# Reading the interface between a minibinder and a PadR regulator

The surface this binder covers has two parts: helices that present tyrosines among polar and charged side chains, and neighbouring strands that carry a tryptophan and a run of arginines. It belongs to a bacterial DNA-binding transcriptional regulator of the PadR family.

Target sequence: MGTDLLRGHLEGLLLAVLVDAPGHGYALSQRLGERSGGTLSVPEGSLYPALQRLERADLVTSAWSVTDGRRRRVYRLSPAGRRAATRSAQEWQAFSAAVDRVIGGLA

Starting minibinder, 74 residues: SEEEKEEAIELRYLAYDIIYDFRPFVANGGGSGDNSFFRDPELIEEFKRFLERAKKYADEDLRYEIEELLKKLD

Computed backbone of the complex, before any changes:
């Protein structure tokens, strides 16, 4: 259910949650869920291909880290990724405002 | 238990991290890319043990990826 709603948008959402801080995959999934009020749930099988695409595009980098005795892969925005996150958010806000003007009067 | 559910989730996520760290190596024909853990025998054995544990909690797609990686780490 949630996977179909995320198709085509997950990369921009991942960039957005990475703006605040780097994170390992589970933390990014939790952050997305929390910031969406529980609406968005990202399966691991969708999350990791998106992270790989972002990394291949040099928008995200990653490295192994050990925290509390646990080895985790930490993802972070590159400088290009931070610019892409800003552009993606601006494009969405403009599109969302346009959509709201068309359908927002149906209440 | 709640602790068991959390550990199962974390095991799956770490398994994906290991698999995707290895994938650039495989995609580049095994001769380039960032293979940081691949040359440390002790780390490789640690990851192999972790991958075996993660199989218990993996769906069919993840289990297939784990099995393929374990073959390559031999």
């Amino acid at each position: 259910m949630g996977t179909d709603l995320l198709r085509g948008h997950l990369e921009g959402l991942l960039l957005a949650v990475l703006v605040d801080a780097p994170g390992h995959g589970y933390a990014l999934s939790q952050r997305l869920g929390e910031r969406s009020g529980g609406t968005l749930s990202v399966p691991e099988g969708s999350l990791y291909p998106a992270l790989q695409r972002l990394e291949r595009a040099d928008l995200v980098t990653s490295a192994w880290s050990v925290t509390d005795g646990r080895r985790r892969r930490v993802y972070r925005l590159s400088p290009a990724g931070r610019r892409a996150a800003t552009r993606s958010a601006q494009e969405w806000q403009a599109f969302s405002a346009a959509v709201d003007r068309v359908i927002g009067g149906l209440a | 238990s709640e602790e068991e559910k959390e550990e199962a989730i974390e095991l799956r996520y770490l398994a994906y991290d290991i698999i995707y760290d290895f994938r650039p190596f495989v995609a580049n024909g095994g001769g380039s890319g960032d293979n940081s853990f691949f040359r440390d025998p002790e780390l490789i054995e640690e990851f192999k043990r972790f991958l075996e544990r993660a199989k218990k909690y993996a769906d069919e797609d993840l289990r297939y990826e784990i099995e393929e990686l374990l073959k390559k780490l031999d």

The binder's first helix spans both parts, from target Tyr26 and Tyr48 in the helices to Trp64 and Arg70 through Arg73 in the strands. Its second helix meets target Trp64 and Arg71.

Nothing here is measured experimentally; structures and binding effects alike are computational predictions. Each mutant carries substitutions in the binder and is compared with the parent sequence, meaning the best design so far.

## The far end of the first helix

The first mutant combines p.Pro24Phe and p.Ala27Glu. Neither original residue has a lasting contact with the target. The mutant ranks higher and becomes the parent sequence.

Phe24 now lies against target Glu55, and Glu27 forms a salt bridge with target Arg56. The pair probably extends the interface, and removing a proline may also steady the helix, but their contributions cannot be separated here.

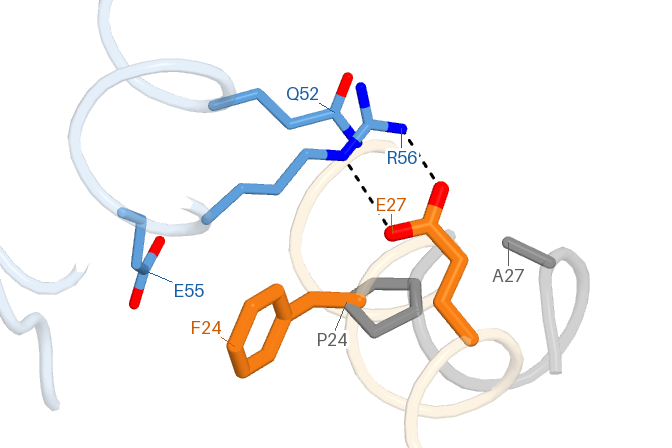
Binder p.Pro24Phe and p.Ala27Glu beside target Gln52, Glu55 and Arg56, with old side chains gray, new ones orange and target residues blue. Only one of the repeated predictions is pictured each time, with dashes for its possible hydrogen bonds; some don't hold up in repeat predictions, and the text doesn't count them.

## Facing the target's strands

Next come p.Leu14Gln and p.Arg39Tyr. Leu14 rests on target Trp64, while Arg39 sits in a loop without a regular partner. This pair also ranks higher, and both substitutions are carried forward.

Gln14 lies along target Arg70 and hydrogen-bonds to it and to the backbone of Arg71. Tyr39 still has no partner, so the glutamine is the likelier contributor.

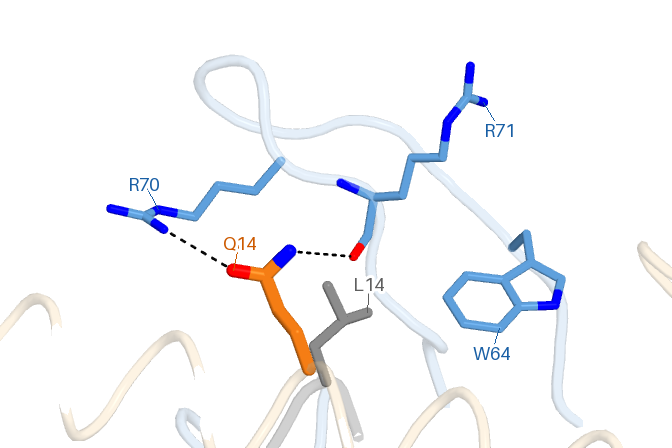
Binder p.Leu14Gln with target Trp64, Arg70 and Arg71.

In p.Asp21Trp with p.Leu43Gln, the original aspartate hydrogen-bonds to target Trp64 and forms a salt bridge with Arg73, and the leucine, on the second helix, touches target Arg71. The result ranks lower, so the parent sequence stays.

Trp21 touches the same residues but makes neither polar interaction. That loss may outweigh the hydrogen bond Gln43 gains with target Arg71.

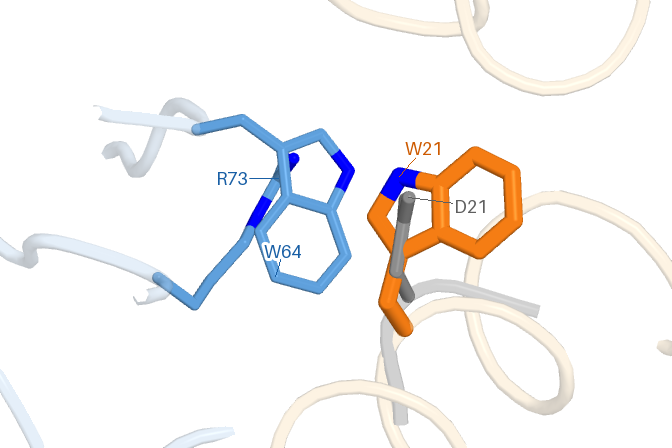
Binder p.Asp21Trp beside target Trp64 and Arg73.

Another mutant pairs p.Gln14Glu, which replaces the amide bonded to target Arg70 and Arg71, with p.Ser32Tyr, at a loop residue that only grazes target Glu55 and Ser62. It ranks lower.

Glu14 forms a salt bridge with target Arg70, but the bond to the Arg71 backbone disappears, and Tyr32 finds no stable partner. Binder Phe47 also loses its contacts. An amide can donate hydrogen bonds whereas a carboxylate cannot, which may matter more here than matching charges.

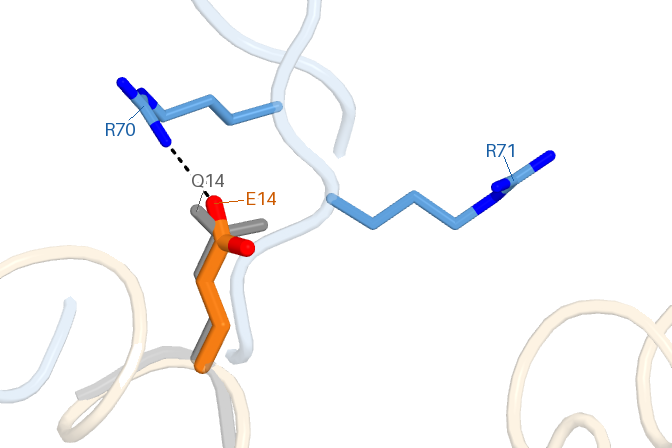
Binder p.Gln14Glu with target Arg70 and Arg71.

The substitutions p.Ile9Tyr and p.Phe47Glu change two hydrophobic residues: Ile9 against target Tyr26, and Phe47 against target Trp64 and Arg71. This mutant ranks far lower.

The binder cannot be placed reliably, so no new contacts can be described. A charge in place of the ring is a plausible cause, as is crowding at binder position 9.

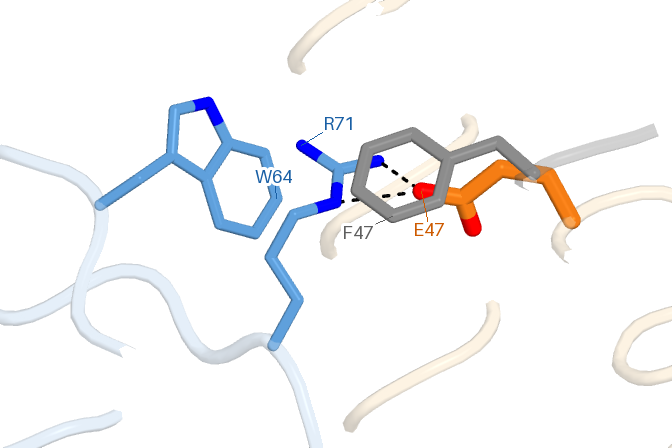
Binder p.Phe47Glu with target Trp64 and Arg71.

## The middle of the first helix

Consider p.Asp17Tyr with p.Tyr20Trp. Asp17 nestles among target Tyr48, Trp64 and Arg73, hydrogen-bonding to the tyrosine and the arginine's backbone. Binder Tyr20 covers target Tyr48, Pro49 and Gln52. Together the substitutions rank much lower than the parent sequence.

Again no dependable model of the complex emerges. Both side chains grow, and this closely fitted region probably lacks room for one or both.

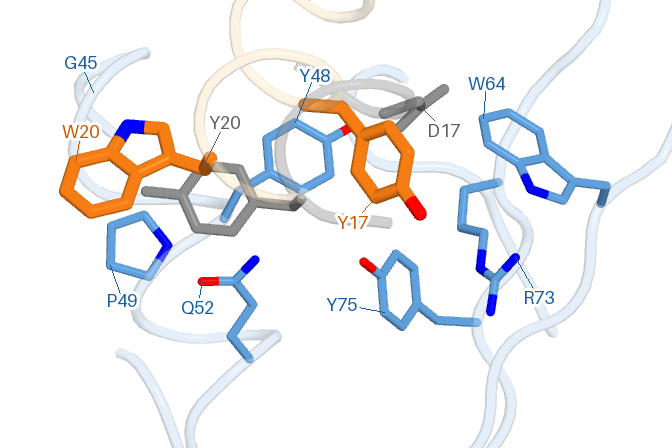
Binder p.Asp17Tyr and p.Tyr20Trp among target residues including Tyr48, Pro49, Gln52, Trp64 and Arg73.

On its own, p.Tyr13Phe removes a hydroxyl. Tyr13 sits among target Gly25, Tyr26, Ser29, Glu44 and Tyr48, with a hydrogen bond to Ser29 and a backbone hydrogen bond to Tyr48. The mutant ranks higher and is the new parent sequence.

Phe13 keeps everything except the bond to target Ser29. Elsewhere, binder Glu27 gains a hydrogen bond to target Gln52 and binder Asn35 meets target Ala63, while binder Gln14 loses its backbone partner. The ring seems to be what counts: the hydroxyl may not repay the cost of shedding its water.

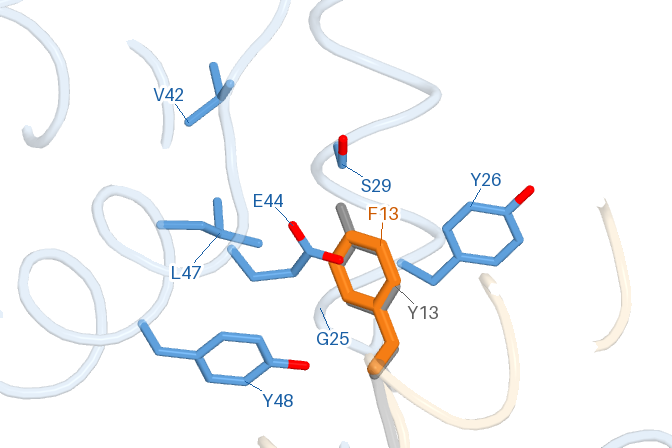
Binder p.Tyr13Phe among target residues including Gly25, Tyr26, Ser29, Glu44 and Tyr48.

That ring changes again in p.Phe13Val, accompanied by p.Glu10Phe. Glu10 touches target Tyr26 and Arg70 and forms a salt bridge with Arg72. The combination ranks far lower.

Val13 only brushes the site the ring filled, and Phe10 lies against target Arg70 and Arg72 with no charge to offer. Either the underfilled site or the missing salt bridge could be responsible.

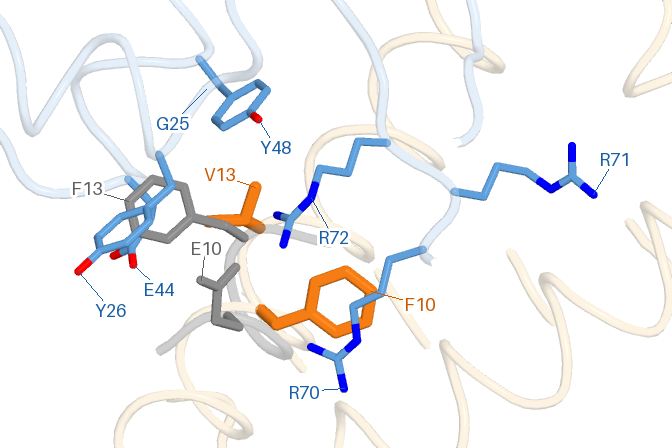
Binder p.Phe13Val and p.Glu10Phe near target Tyr26, Glu44, Tyr48, Arg70 and Arg72.

## Around target Trp64 and Arg71

With p.Leu43Ile, the leucine lying against target Arg71 becomes its isomer. The mutant ranks far lower.

Ile43 hardly reaches that arginine, and binder residues 24, 27 and 35 lose contacts too. Branching nearer the backbone may spoil the fit and shift the binder, even though side-chain size is unchanged.

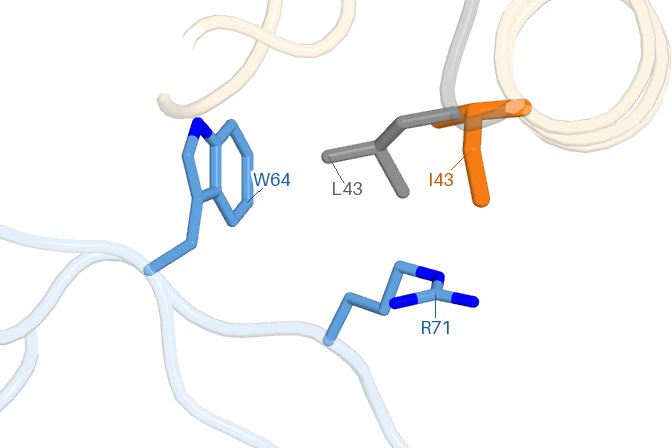
Binder p.Leu43Ile with target Trp64 and Arg71.

On the first helix, p.Ile18Met replaces a residue that leans on target Trp64. A much lower ranking follows.

Met18 still touches the tryptophan, so the local contacts do not explain the drop. Contacts lost at binder residues 10, 27 and 35 hint at a wider change in seating.

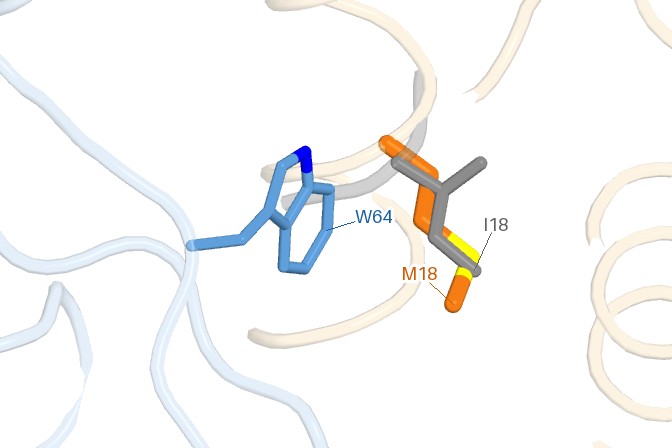
Binder p.Ile18Met beside target Trp64.

## The arginine run and the binder's loop

Binder Glu7 forms a salt bridge with target Arg70, and p.Glu7Tyr makes it a neutral aromatic. This mutant ranks far below the parent sequence.

Tyr7 holds no contact, and binder Glu10 and Gln14 each lose an interaction with target Arg70. The glutamate may position that flexible arginine for its neighbours.

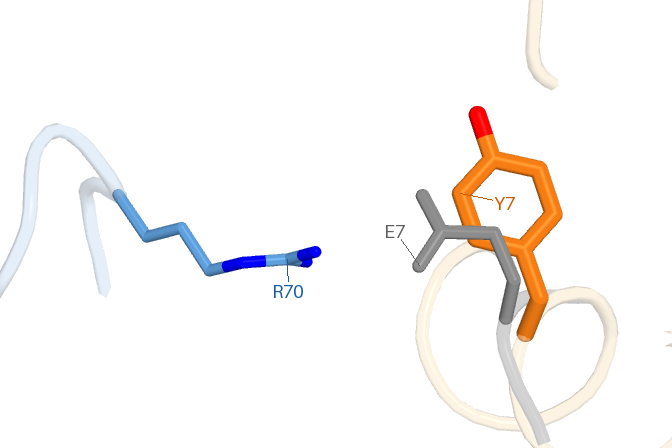
Binder p.Glu7Tyr beside target Arg70.

The same glutamate changes in p.Glu7Arg, here with p.Asn35Leu. From the loop, Asn35 touches target Ala63 and hydrogen-bonds to target Arg73 and the Ser62 backbone. The pair ranks far lower.

Arg7 puts a positive charge near target Arg70, and Leu35 keeps none of the asparagine's contacts. Repulsion and a released loop may both contribute.

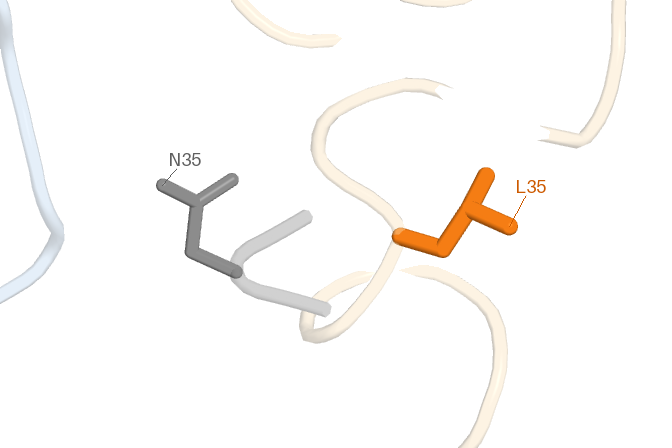
Binder p.Asn35Leu, with the old binder laid onto the new pose and no target residue near enough to draw.

Combining p.Asn35Val with p.Phe47Met alters that hydrogen-bonding asparagine and the ring against target Trp64 and Arg71. Here too the ranking is much lower.

Neither new side chain stays in touch with the target. Valine has no amide and methionine no flat face for packing, so either loss could matter.

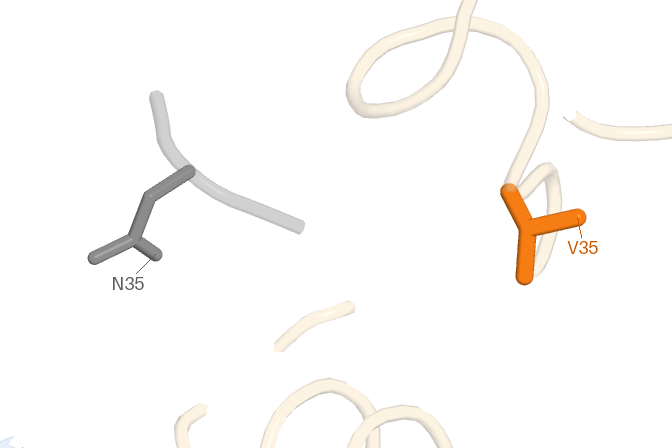
Binder p.Asn35Val, with the old binder overlaid on the new pose and no target residue within drawing range.

Lysines enter through p.Glu10Lys and p.Ile18Lys, replacing the salt-bridge partner of target Arg72 and a hydrophobic neighbour of target Trp64. The mutant ranks far lower.

Its position on the target is too uncertain to yield contacts. Added positive charge probably suits these arginine-rich strands poorly, although position 18 is sensitive even to neutral methionine.

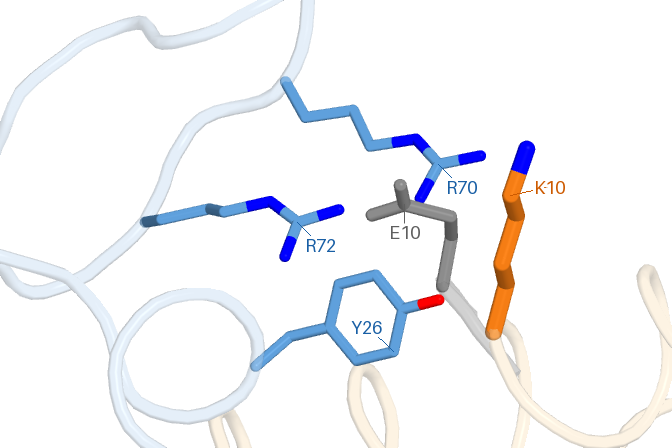
Binder p.Glu10Lys with target Tyr26, Arg70 and Arg72.

## The edges of the interface and beyond

The substitution p.Phe24Val shrinks a side chain that lies across target Glu55 and Arg56. It ranks much lower.

Val24 makes no lasting contact, and binder Glu27 loses its bond to target Gln52. Since neither proline nor valine engages this surface, the ring's reach is probably useful in its own right. Even charged residues offer carbon chains to pack against.

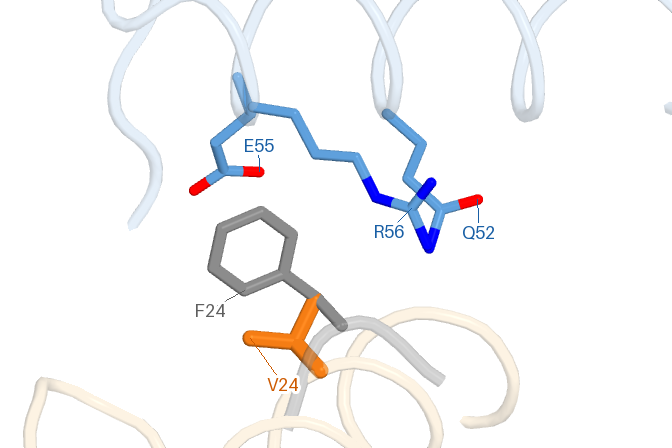
Binder p.Phe24Val with target Gln52, Glu55 and Arg56.

On the third helix, p.Arg63Lys changes a residue with no regular target partner. The mutant ranks about level with the parent sequence and is not carried forward.

Lys63 is equally unengaged, so keeping the charge at a site outside the interface presumably changes little.

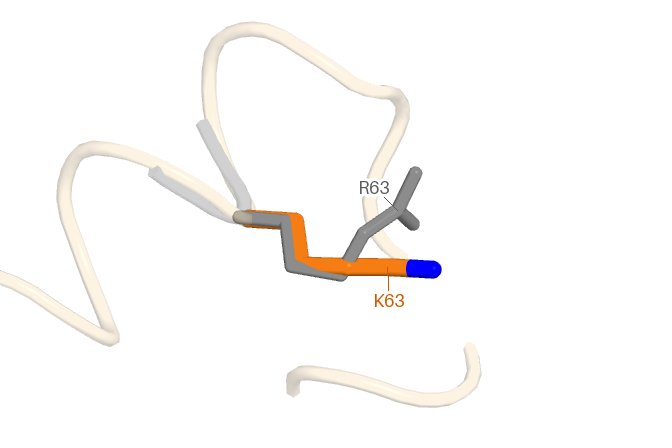
Binder p.Arg63Lys, with no target residue close enough to draw.

In p.Glu6Asp with p.Asp21Tyr, the original glutamate hydrogen-bonds to target Tyr26, while Asp21 has its hydrogen bond to target Trp64 and salt bridge to Arg73. This combination ranks lower.

The shorter Asp6 loses its contact, and Tyr21 keeps only packing. Both aromatics tried at position 21 thus give up the polar interactions, a plausible cost, though neither is tested alone.

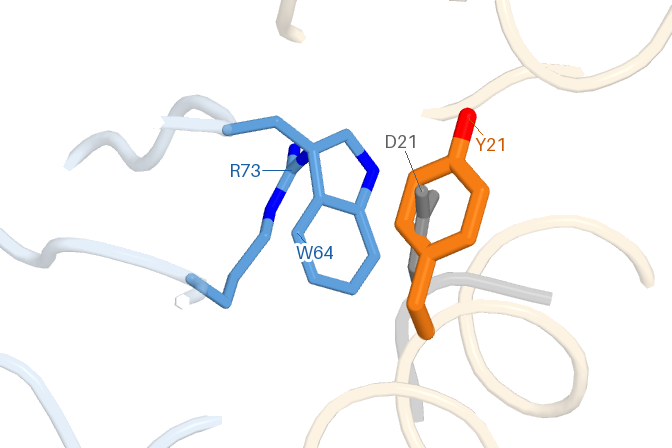
Binder p.Asp21Tyr beside target Trp64 and Arg73.

With p.Glu6Trp, the glutamate bonded to target Tyr26 becomes a large aromatic. The ranking is far lower.

Trp6 rests against the tyrosine without the hydrogen bond, and binder Glu7 and Gln14 lose their polar links to target Arg70. The bulk may displace this end of the helix.

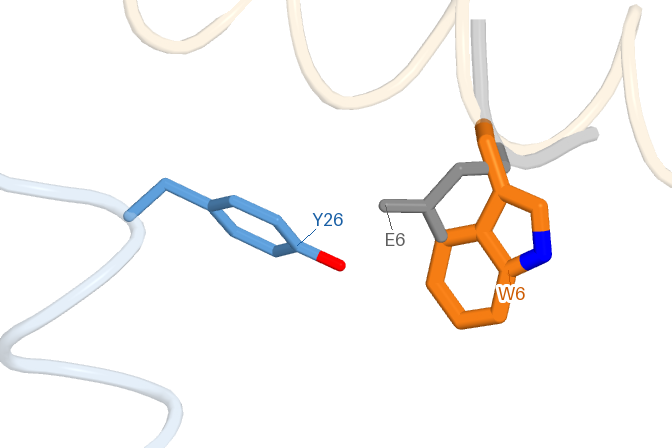
Binder p.Glu6Trp beside target Tyr26.

## The whole interface

The best design carries p.Tyr13Phe, p.Leu14Gln, p.Pro24Phe, p.Ala27Glu and p.Arg39Tyr. It ranks far higher than the starting design, and its interface is predicted with confidence.

Final sequence: SEEEKEEAIELRFQAYDIIYDFRFFVENGGGSGDNSFFYDPELIEEFKRFLERAKKYADEDLRYEIEELLKKLD

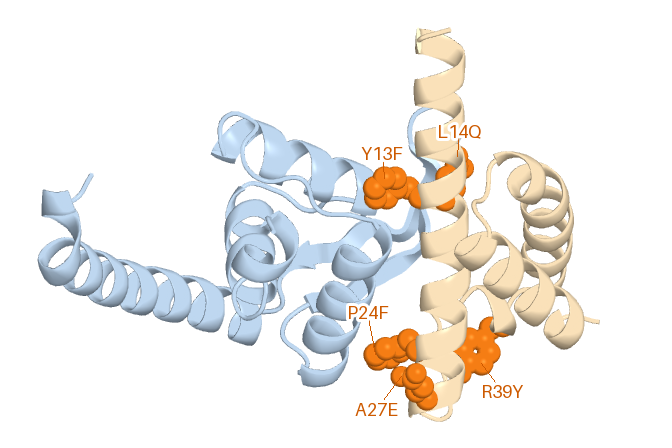
The final complex, with the target pale blue, the binder pale orange and side chains that differ from the start as orange spheres.

Against the target's helices, the predictions favor aromatic rings: binder Phe13 between target Tyr26 and Tyr48, and binder Phe24 across target Glu55 and Arg56. Binder Tyr16 and Tyr20 also cover target Tyr48, though neither is varied alone. Around target Trp64 and Arg71, they favor particular hydrophobic shapes, namely binder Ile18, Leu43 and, less certainly, Phe47.

Facing the target's arginines, the predictions favor acids at binder positions 7, 10, 17 and 21 and neutral amides at 14 and 35; of these, only position 7 is tested in isolation. Binder position 6 appears to need a slim polar side chain long enough to hydrogen-bond to target Tyr26.

For stronger predicted binding, avoid positive charge opposite the arginines, aromatics in place of the bonded acids, and small side chains in place of the rings. Treat even conservative hydrophobic substitutions near target Trp64 and Arg71 with caution.